The target is a DUF2442 domain-containing protein from Flavobacteriales.

Target sequence: MMTLIWVTKAEYVSDYKINFTFNTGEEVIVNLEQYLDDGIFLKLKKKDYFRNFKLNSWTVEWENGADFSPEFLYSLKPDKELIL

Starting minibinder sequence: ESRRELFARLFRIAMGGRYYIHDEEYPARKIIYILLDEGIEDLAEEVMEVLERYENGEISYDELMKNVIRLLREYYEEVLQ

A model of the two together, with the target as the first chain:
Amino acid sequence: MMTLIWVTKAEYVSDYKINFTFNTGEEVIVNLEQYLDDGIFLKLKKKDYFRNFKLNSWTVEWENGADFSPEFLYSLKPDKELIL
Amino acid sequence: ESRRELFARLFRIAMGGRYYIHDEEYPARKIIYILLDEGIEDLAEEVMEVLERYENGEISYDELMKNVIRLLREYYEEVLQ
């Protein structure tokens, strides 16, 4: 049986960066800037709109229905600092 | 949310109502997350098994999504009875 990963906490950092905590206990700052150039994600390029996300039972979502898969977010573990 | 509204939402996800360029498996996983959140664990497990077959290279992406749609339809018809 596959192991599911989901987001347990999401805190806005700055610009297009969100600090995600996963059910694994890992905490990761993800920069989403380069993933906003198409379709439903275009609205998220407005920083005020981007900041105004909500956490549902497994990931972040925006009012227009945009969301990111937890596994995609998890795969983006950066070479950057994990602590703010 | 009624069972009818829930399954309408699940069918829209399965039939590609949204572009998921960042993760092709996410429509199937999103269906799993929703089913678990709604407490429909047996159907969620069936969808997880089909997704595992895709991840193991046993079936194609098209076969994965056809199977997900079939599982949703069969369960929905059972509930409407």

All structures and outcomes described here are model predictions, and none has been tested experimentally.

The first variant changes the binder from R to E at position 18, D to N at 23 and K to E at 66, and counts as a loss for predicted binding. Only position 23 has steady target contact: N23 keeps the hydrogen bond to target S69 but no longer packs against it. That loss, or the charge reversals elsewhere, may be responsible. The starting design remains the baseline, which is replaced only when a variant improves on it.

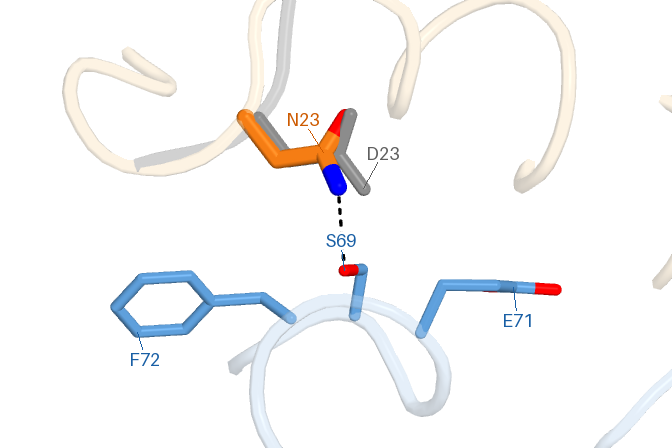
D to N at binder position 23 near target S69, E71 and F72, with the old side chain gray, the new one orange and target residues blue. Only one of the repeated predictions is pictured each time, with dashes for its possible hydrogen bonds; a bond that most other predictions lack is treated as absent in the text.

With Y to I at position 19, Y to F at 26 and E to D at 55, predicted binding is far below the baseline. The complex cannot be modelled reliably. Binder Y26, on helix 2, lies against target D67, F68 and S69 and hydrogen-bonds to W58 and D67. Phenylalanine keeps the ring but lacks the hydroxyl, a plausible cause given that the other two positions only graze the target.

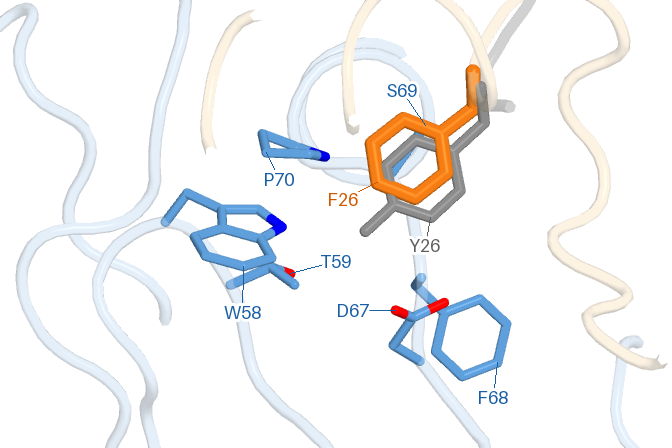
Y to F at binder position 26, with target W58, D67, F68 and S69.

Substituting Y to D at position 19, R to E at 29 and E to K at 52 pushes predicted binding sharply downward. No dependable binding mode emerges. Binder R29 forms a salt bridge with target E71, so glutamate there would replace attraction with repulsion. The variant also alters binder E52, which holds target M1 and M2, so the cause may be shared.

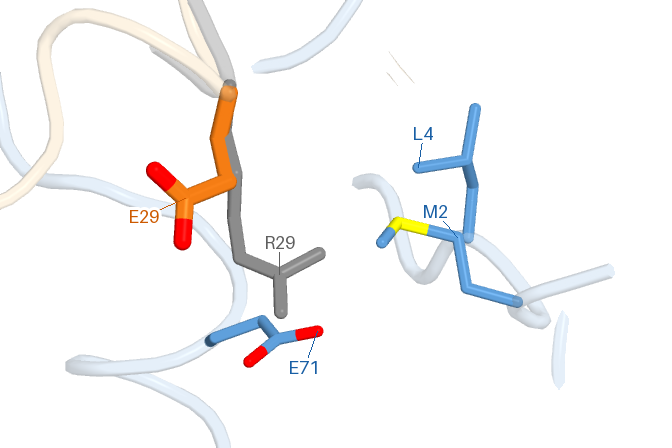
R to E at binder position 29, overlaid on the baseline pose, with target M2, L4 and E71.

For the variant with Y to N at position 33 and E to T at 52, the predicted verdict is a severely impaired binder. Its placement is uncertain. In the baseline, Y33 on helix 2 rests against target L4, W58 and P70 and hydrogen-bonds to the backbone of I5. Asparagine is probably too short and polar to fill this site, and threonine likewise shortens the reach toward target M2.

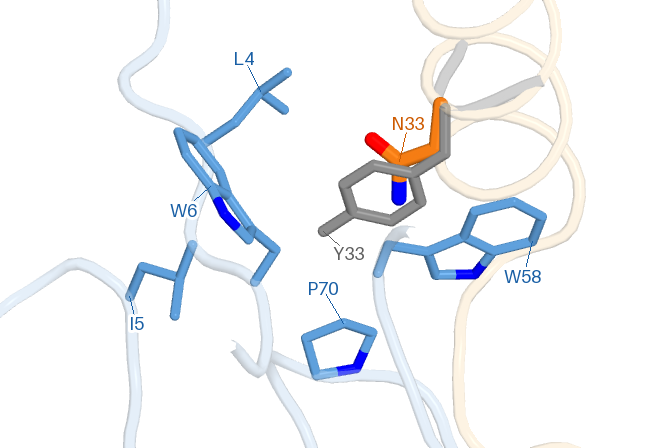
Y to N at binder position 33, overlaid on the baseline pose, with target L4, I5, W58 and P70.

The pairing of H to V at position 22 with M to S at 48 is a heavy loss for predicted binding. Binder loop residue H22 sits among target Y35, F41, F68 and F72 and hydrogen-bonds to the Y35 backbone. Valine, lacking both ring and polar atoms, retains only F72. On helix 3, S48 scarcely reaches target M2, which methionine covered. Both substitutions thus strip away packing.

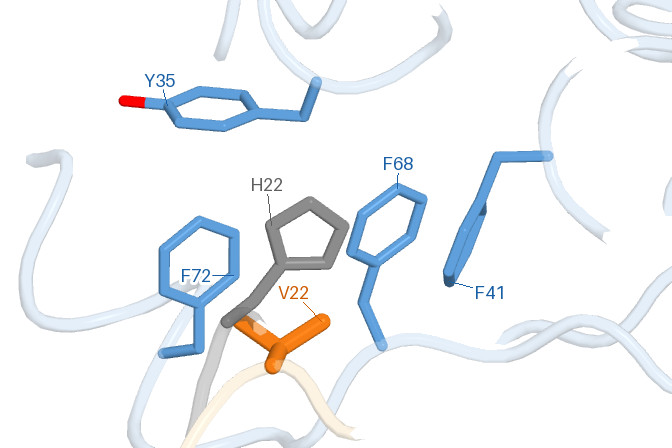
H to V at binder position 22, with target Y35, F41, F68 and F72.

With D to T at position 23 and Y to W at 33, predicted binding is down from the baseline. Binder T23 keeps only the hydrogen bond to target S69. Binder W33 meets target W6 and W58 but gives up L4, P70 and the bond to I5, suggesting that the larger ring fits poorly. Binder I21 gains contact with target F41, while H22 loses both F41 and its bond to Y35.

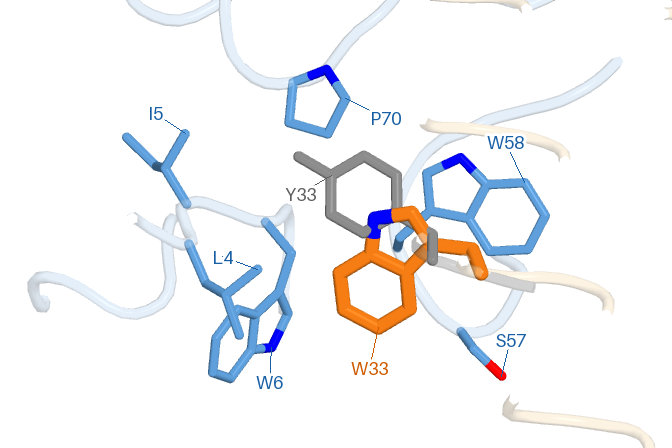
Y to W at binder position 33, with target L4, I5, W6, W58 and P70.

Substituting D to Y at position 23 and Y to H at 33 drives predicted binding far downward. Binder Y23 spreads over target S69, E71 and F72 but forfeits the S69 hydrogen bond. Binder H33 keeps target L4 and W58 while losing P70 and the bond to I5. The added packing, including binder I32 against target L4, apparently cannot offset these losses.

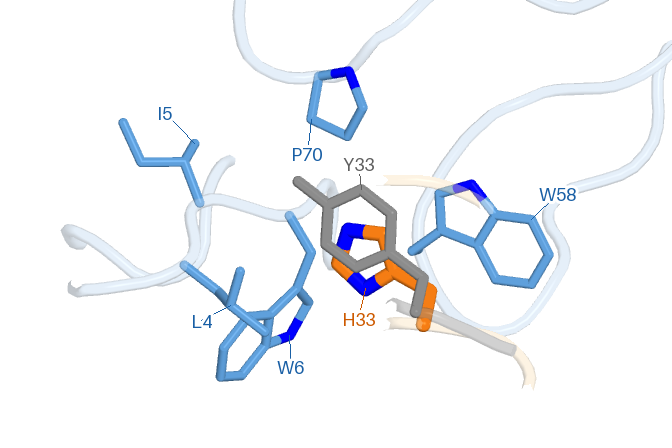
Y to H at binder position 33, with target L4, I5, W58 and P70.

For R to Y at position 29 with E to L at 55, the predicted verdict is an improved binder. On helix 2, Y29 gives up the salt bridge to target E71 but still lies against that residue and now covers M2 and L4. Binder M48 also reaches target L4, whereas L55 remains marginal. Burying this nonpolar patch probably outweighs the lost charge pair and the loss of binder H22's contacts with target Y35's backbone and F41. Both substitutions enter the baseline.

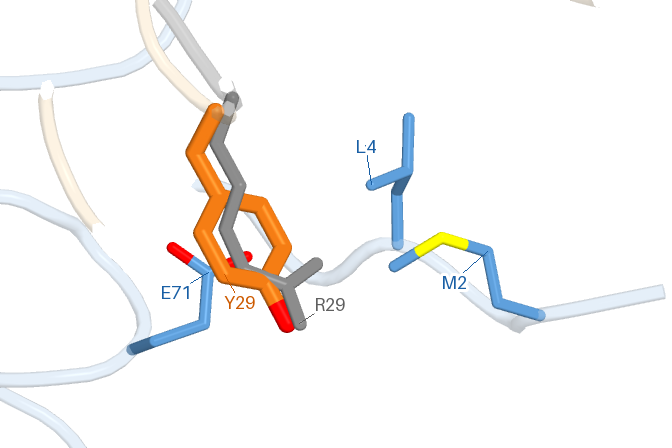
R to Y at binder position 29, with target M2, L4 and E71.

The combination of Y to F at position 20 and Y to R at 33 is a major loss for predicted binding. No reliable complex is obtained. In the new baseline, binder Y20 touches target F41 and hydrogen-bonds to D67, and Y33 has an additional hydrogen bond to target E71. Phenylalanine removes a hydroxyl, while arginine puts a flexible, charged chain in a largely nonpolar site; either could be damaging.

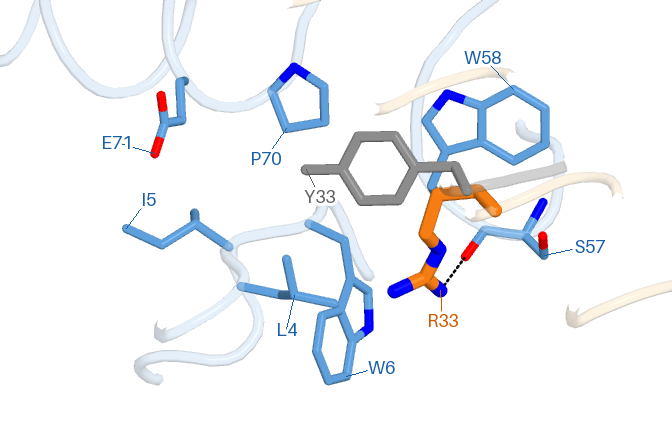
Y to R at binder position 33, with target L4, I5, W58, P70 and E71.

With Y to R at position 26, Y to F at 33 and L to I at 55, predicted binding falls far below the baseline. The pose is again uncertain. Arginine might pair with target D67 but cannot reproduce the flat ring of binder Y26, and F33 has no hydroxyl to offer target I5 or E71. Since both tyrosines change together, their contributions cannot be separated.

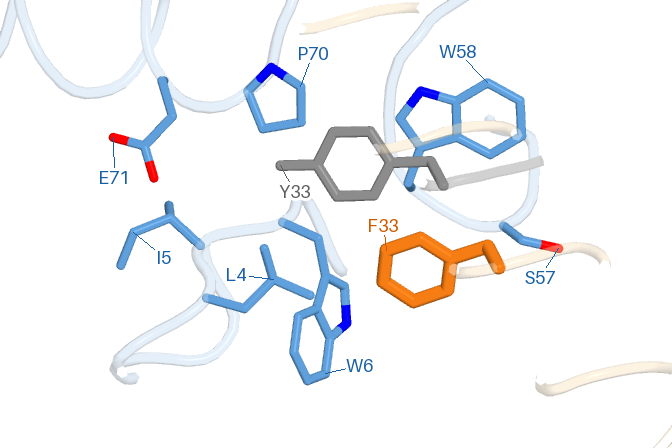
Y to F at binder position 33, with target L4, I5, W58, P70 and E71.

Substituting Y to R at position 29, L to M at 36 and L to A at 55 moves predicted binding downward. Binder R29 recovers the salt bridge to target E71 but leaves M2 and L4. Binder H22 regains contacts, while Y20 loses target F41 and its bond to D67. Positions 36 and 55 contribute little direct contact, so the result supports, without proving, a preference for tyrosine at 29.

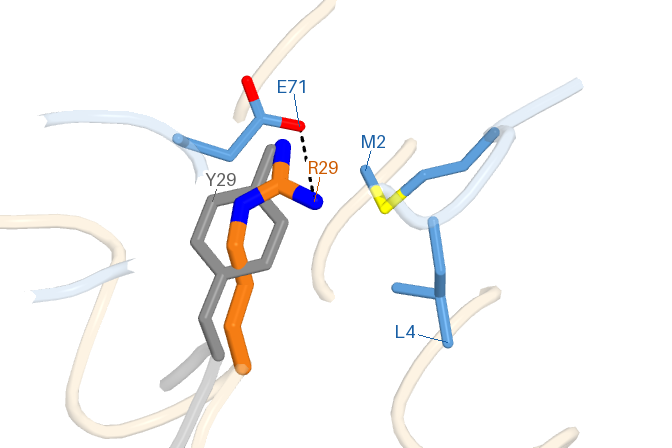
Y to R at binder position 29, with target M2, L4 and E71.

For Y to W at both positions 29 and 33, the predicted verdict is a greatly impaired binder. Binder W29 keeps target M2 and L4 but loses E71. Binder W33 contacts target L4, W6 and W58, without P70 or the hydrogen bonds to I5 and E71. Binder L55 gains target M2 as M48 loses L4. Extra aromatic bulk appears to be a poor exchange for tyrosine's shape and hydroxyl.

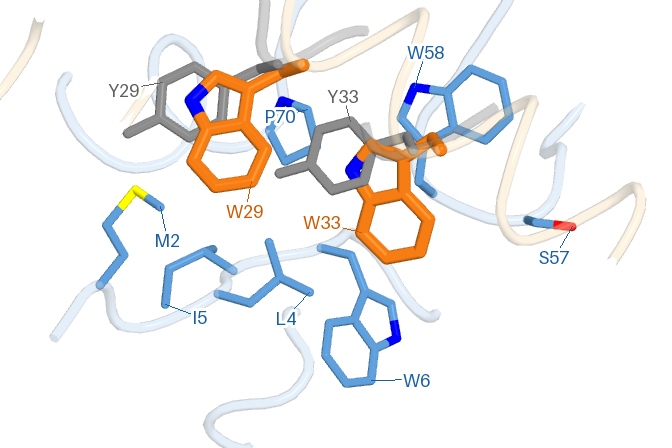
Y to W at binder positions 29 and 33, with target M2, L4, I5, W6, W58 and P70.

Y to F at position 26 with L to A at 36 amounts to a large loss for predicted binding. The binder finds no well-defined position. Its L36 only brushes target L4, so suspicion again falls on the missing hydroxyl at 26 and the bonds to target W58 and D67, although alanine could also loosen the binder's own packing.

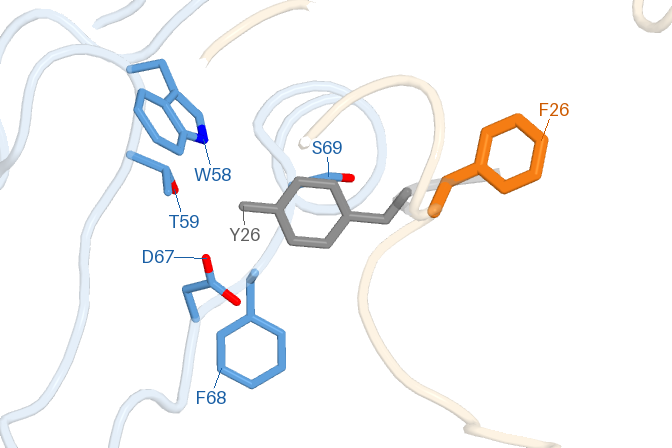
Y to F at binder position 26, overlaid on the baseline pose, with target W58, D67, F68 and S69.

With R to F at position 12, R to G at 18 and V to N at 79, predicted binding is up from the baseline. None of these positions has steady target contact, so any effect is presumably indirect; glycine may let the loop settle differently. Binder Y19 gains target G39, I21 gains F41, and H22 recovers its bond to Y35, while Y20 loses F41 and its bond to D67, and D23 loses F72. All three substitutions are carried forward.

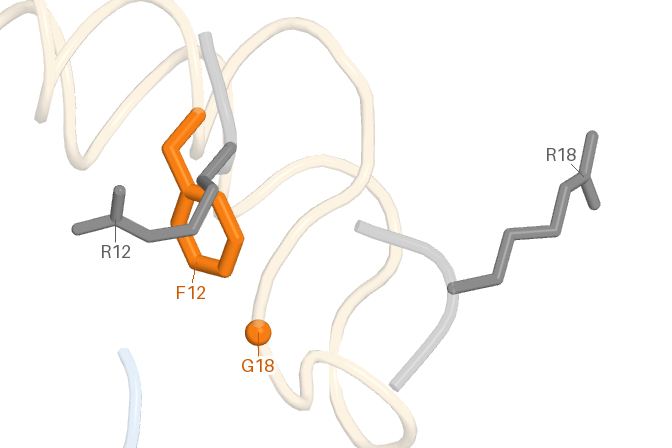
R to F at binder position 12 and R to G at 18, with no target residue close enough to draw.

Substituting D to E at position 23, K to Y at 30 and I to M at 34 sends predicted binding steeply downward. The modelled arrangement is unreliable. In the baseline, binder K30 and I34 both rest on target W58, and K30 forms a salt bridge with D67 that tyrosine cannot make. Glutamate at 23 also lengthens an acidic side chain already close to target E71, which may add repulsion.

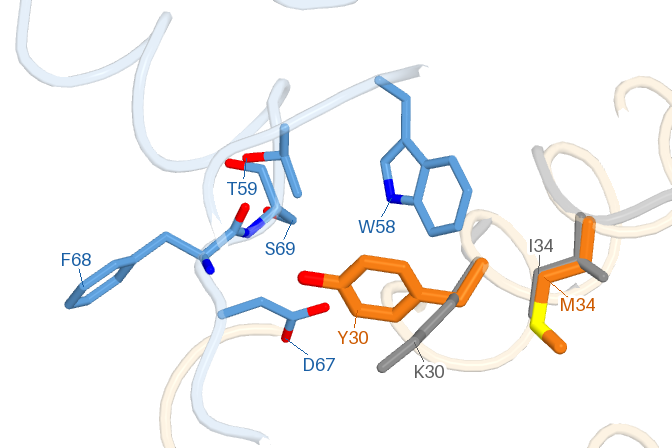
K to Y at binder position 30 and I to M at 34, overlaid on the baseline pose, with target W58 and D67.

For Y to R at position 26, E to K at 52 and L to F at 55, the predicted verdict is a much weaker binder. No trustworthy pose results. The variant removes the binder's ring beside target D67, F68 and S69, and reverses the charge of E52, which hydrogen-bonds to the backbone of target M1. Each substitution at 26 or 52 has accompanied a large decline, though never in isolation.

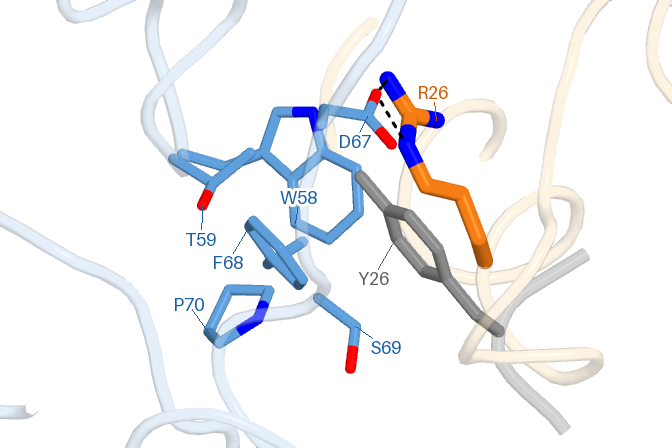
Y to R at binder position 26, with target W58, D67, F68 and S69.

The set of Y to W at position 19, D to E at 23 and K to R at 30 is a substantial loss for predicted binding. Binder E23 and R30 preserve their polar links to target S69 and D67 but cease to pack against S69 and W58, respectively. Binder W19 keeps target I40 but loses G39, and the neighbouring I21 and H22 also shed contacts. Conserving charge appears insufficient when the fit changes.

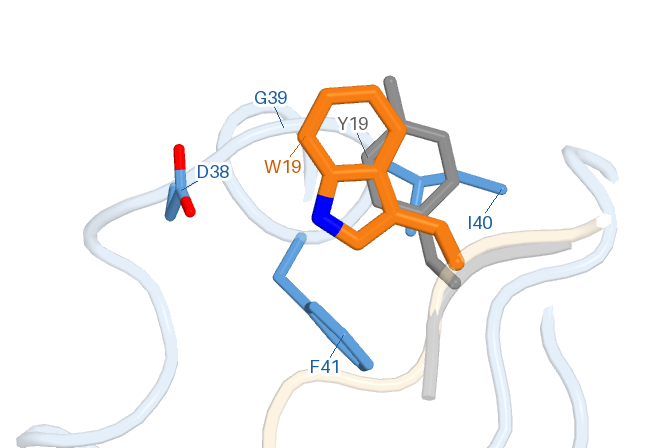
Y to W at binder position 19, with target D38, G39, I40 and F41.

With E to I at position 41 and L to A at 71, predicted binding is about level with the baseline. These binder residues, on helices 3 and 4, make no steady target contact before or after, consistent with the neutral result. Neither substitution is retained.

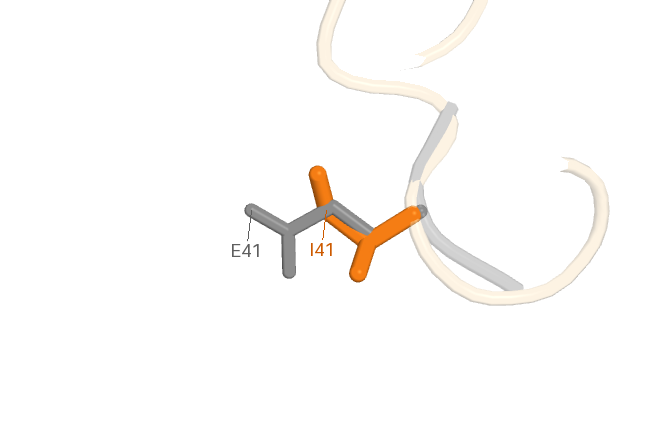
E to I at binder position 41, with no target residue close enough to draw.

Substituting Y to F at position 19 and I to P at 21 pushes predicted binding upward. Where binder Y19 touched target G39 and I40, F19 lies along the whole stretch from D38 to F41. Binder P21 keeps target F41 and relinquishes D38. The ring may sit more snugly without its hydroxyl, and proline may stiffen the loop, but neither is tested alone. Both are retained.

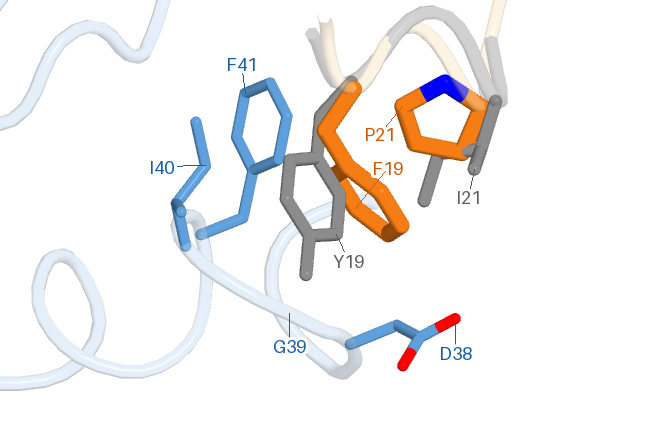
Y to F at binder position 19 and I to P at 21, with target D38, G39, I40 and F41.

This variant is the best overall, with a confidently modelled interface and predicted binding far better than the start. It carries F12, G18, F19, P21, Y29, L55 and N79.

Final sequence: ESRRELFARLFFIAMGGGFYPHDEEYPAYKIIYILLDEGIEDLAEEVMEVLERYLNGEISYDELMKNVIRLLREYYEENLQ

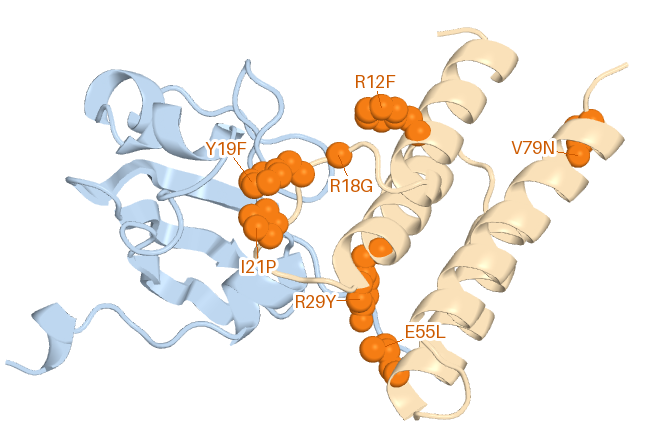
The final complex, with the target pale blue, the binder pale orange and side chains that differ from the start as orange spheres.

Although every variant combines substitutions, the predictions consistently favor a binder that covers this target's nonpolar surfaces while keeping well-placed hydrogen bonds. Helix 2 carries the centre of the interface. It calls for tyrosine at 26, bonded to target W58 and D67, and at 33, against L4, W58 and P70 and bonded to I5 and E71. Tyrosine at 29 covers target M2 and L4, lysine at 30 combines packing against W58 with a salt bridge to D67, and I34 and D37 meet target W58 and S57.

In the binder's loop, the predictions favor phenylalanine at 19 with proline at 21 near target F41, histidine at 22 among the target's aromatic residues, and a short aspartate at 23 beside S69. On helix 3, the nonpolar M48 and L51 and the hydrogen-bonding E52 hold the target's N-terminal residues. The changes to avoid, on this computed evidence, are removing the hydroxyl or ring at 26 or 33, enlarging the aromatic positions to tryptophan, shrinking 22 or 48, reversing the charge at 52, and placing an acidic residue at 29 opposite target E71.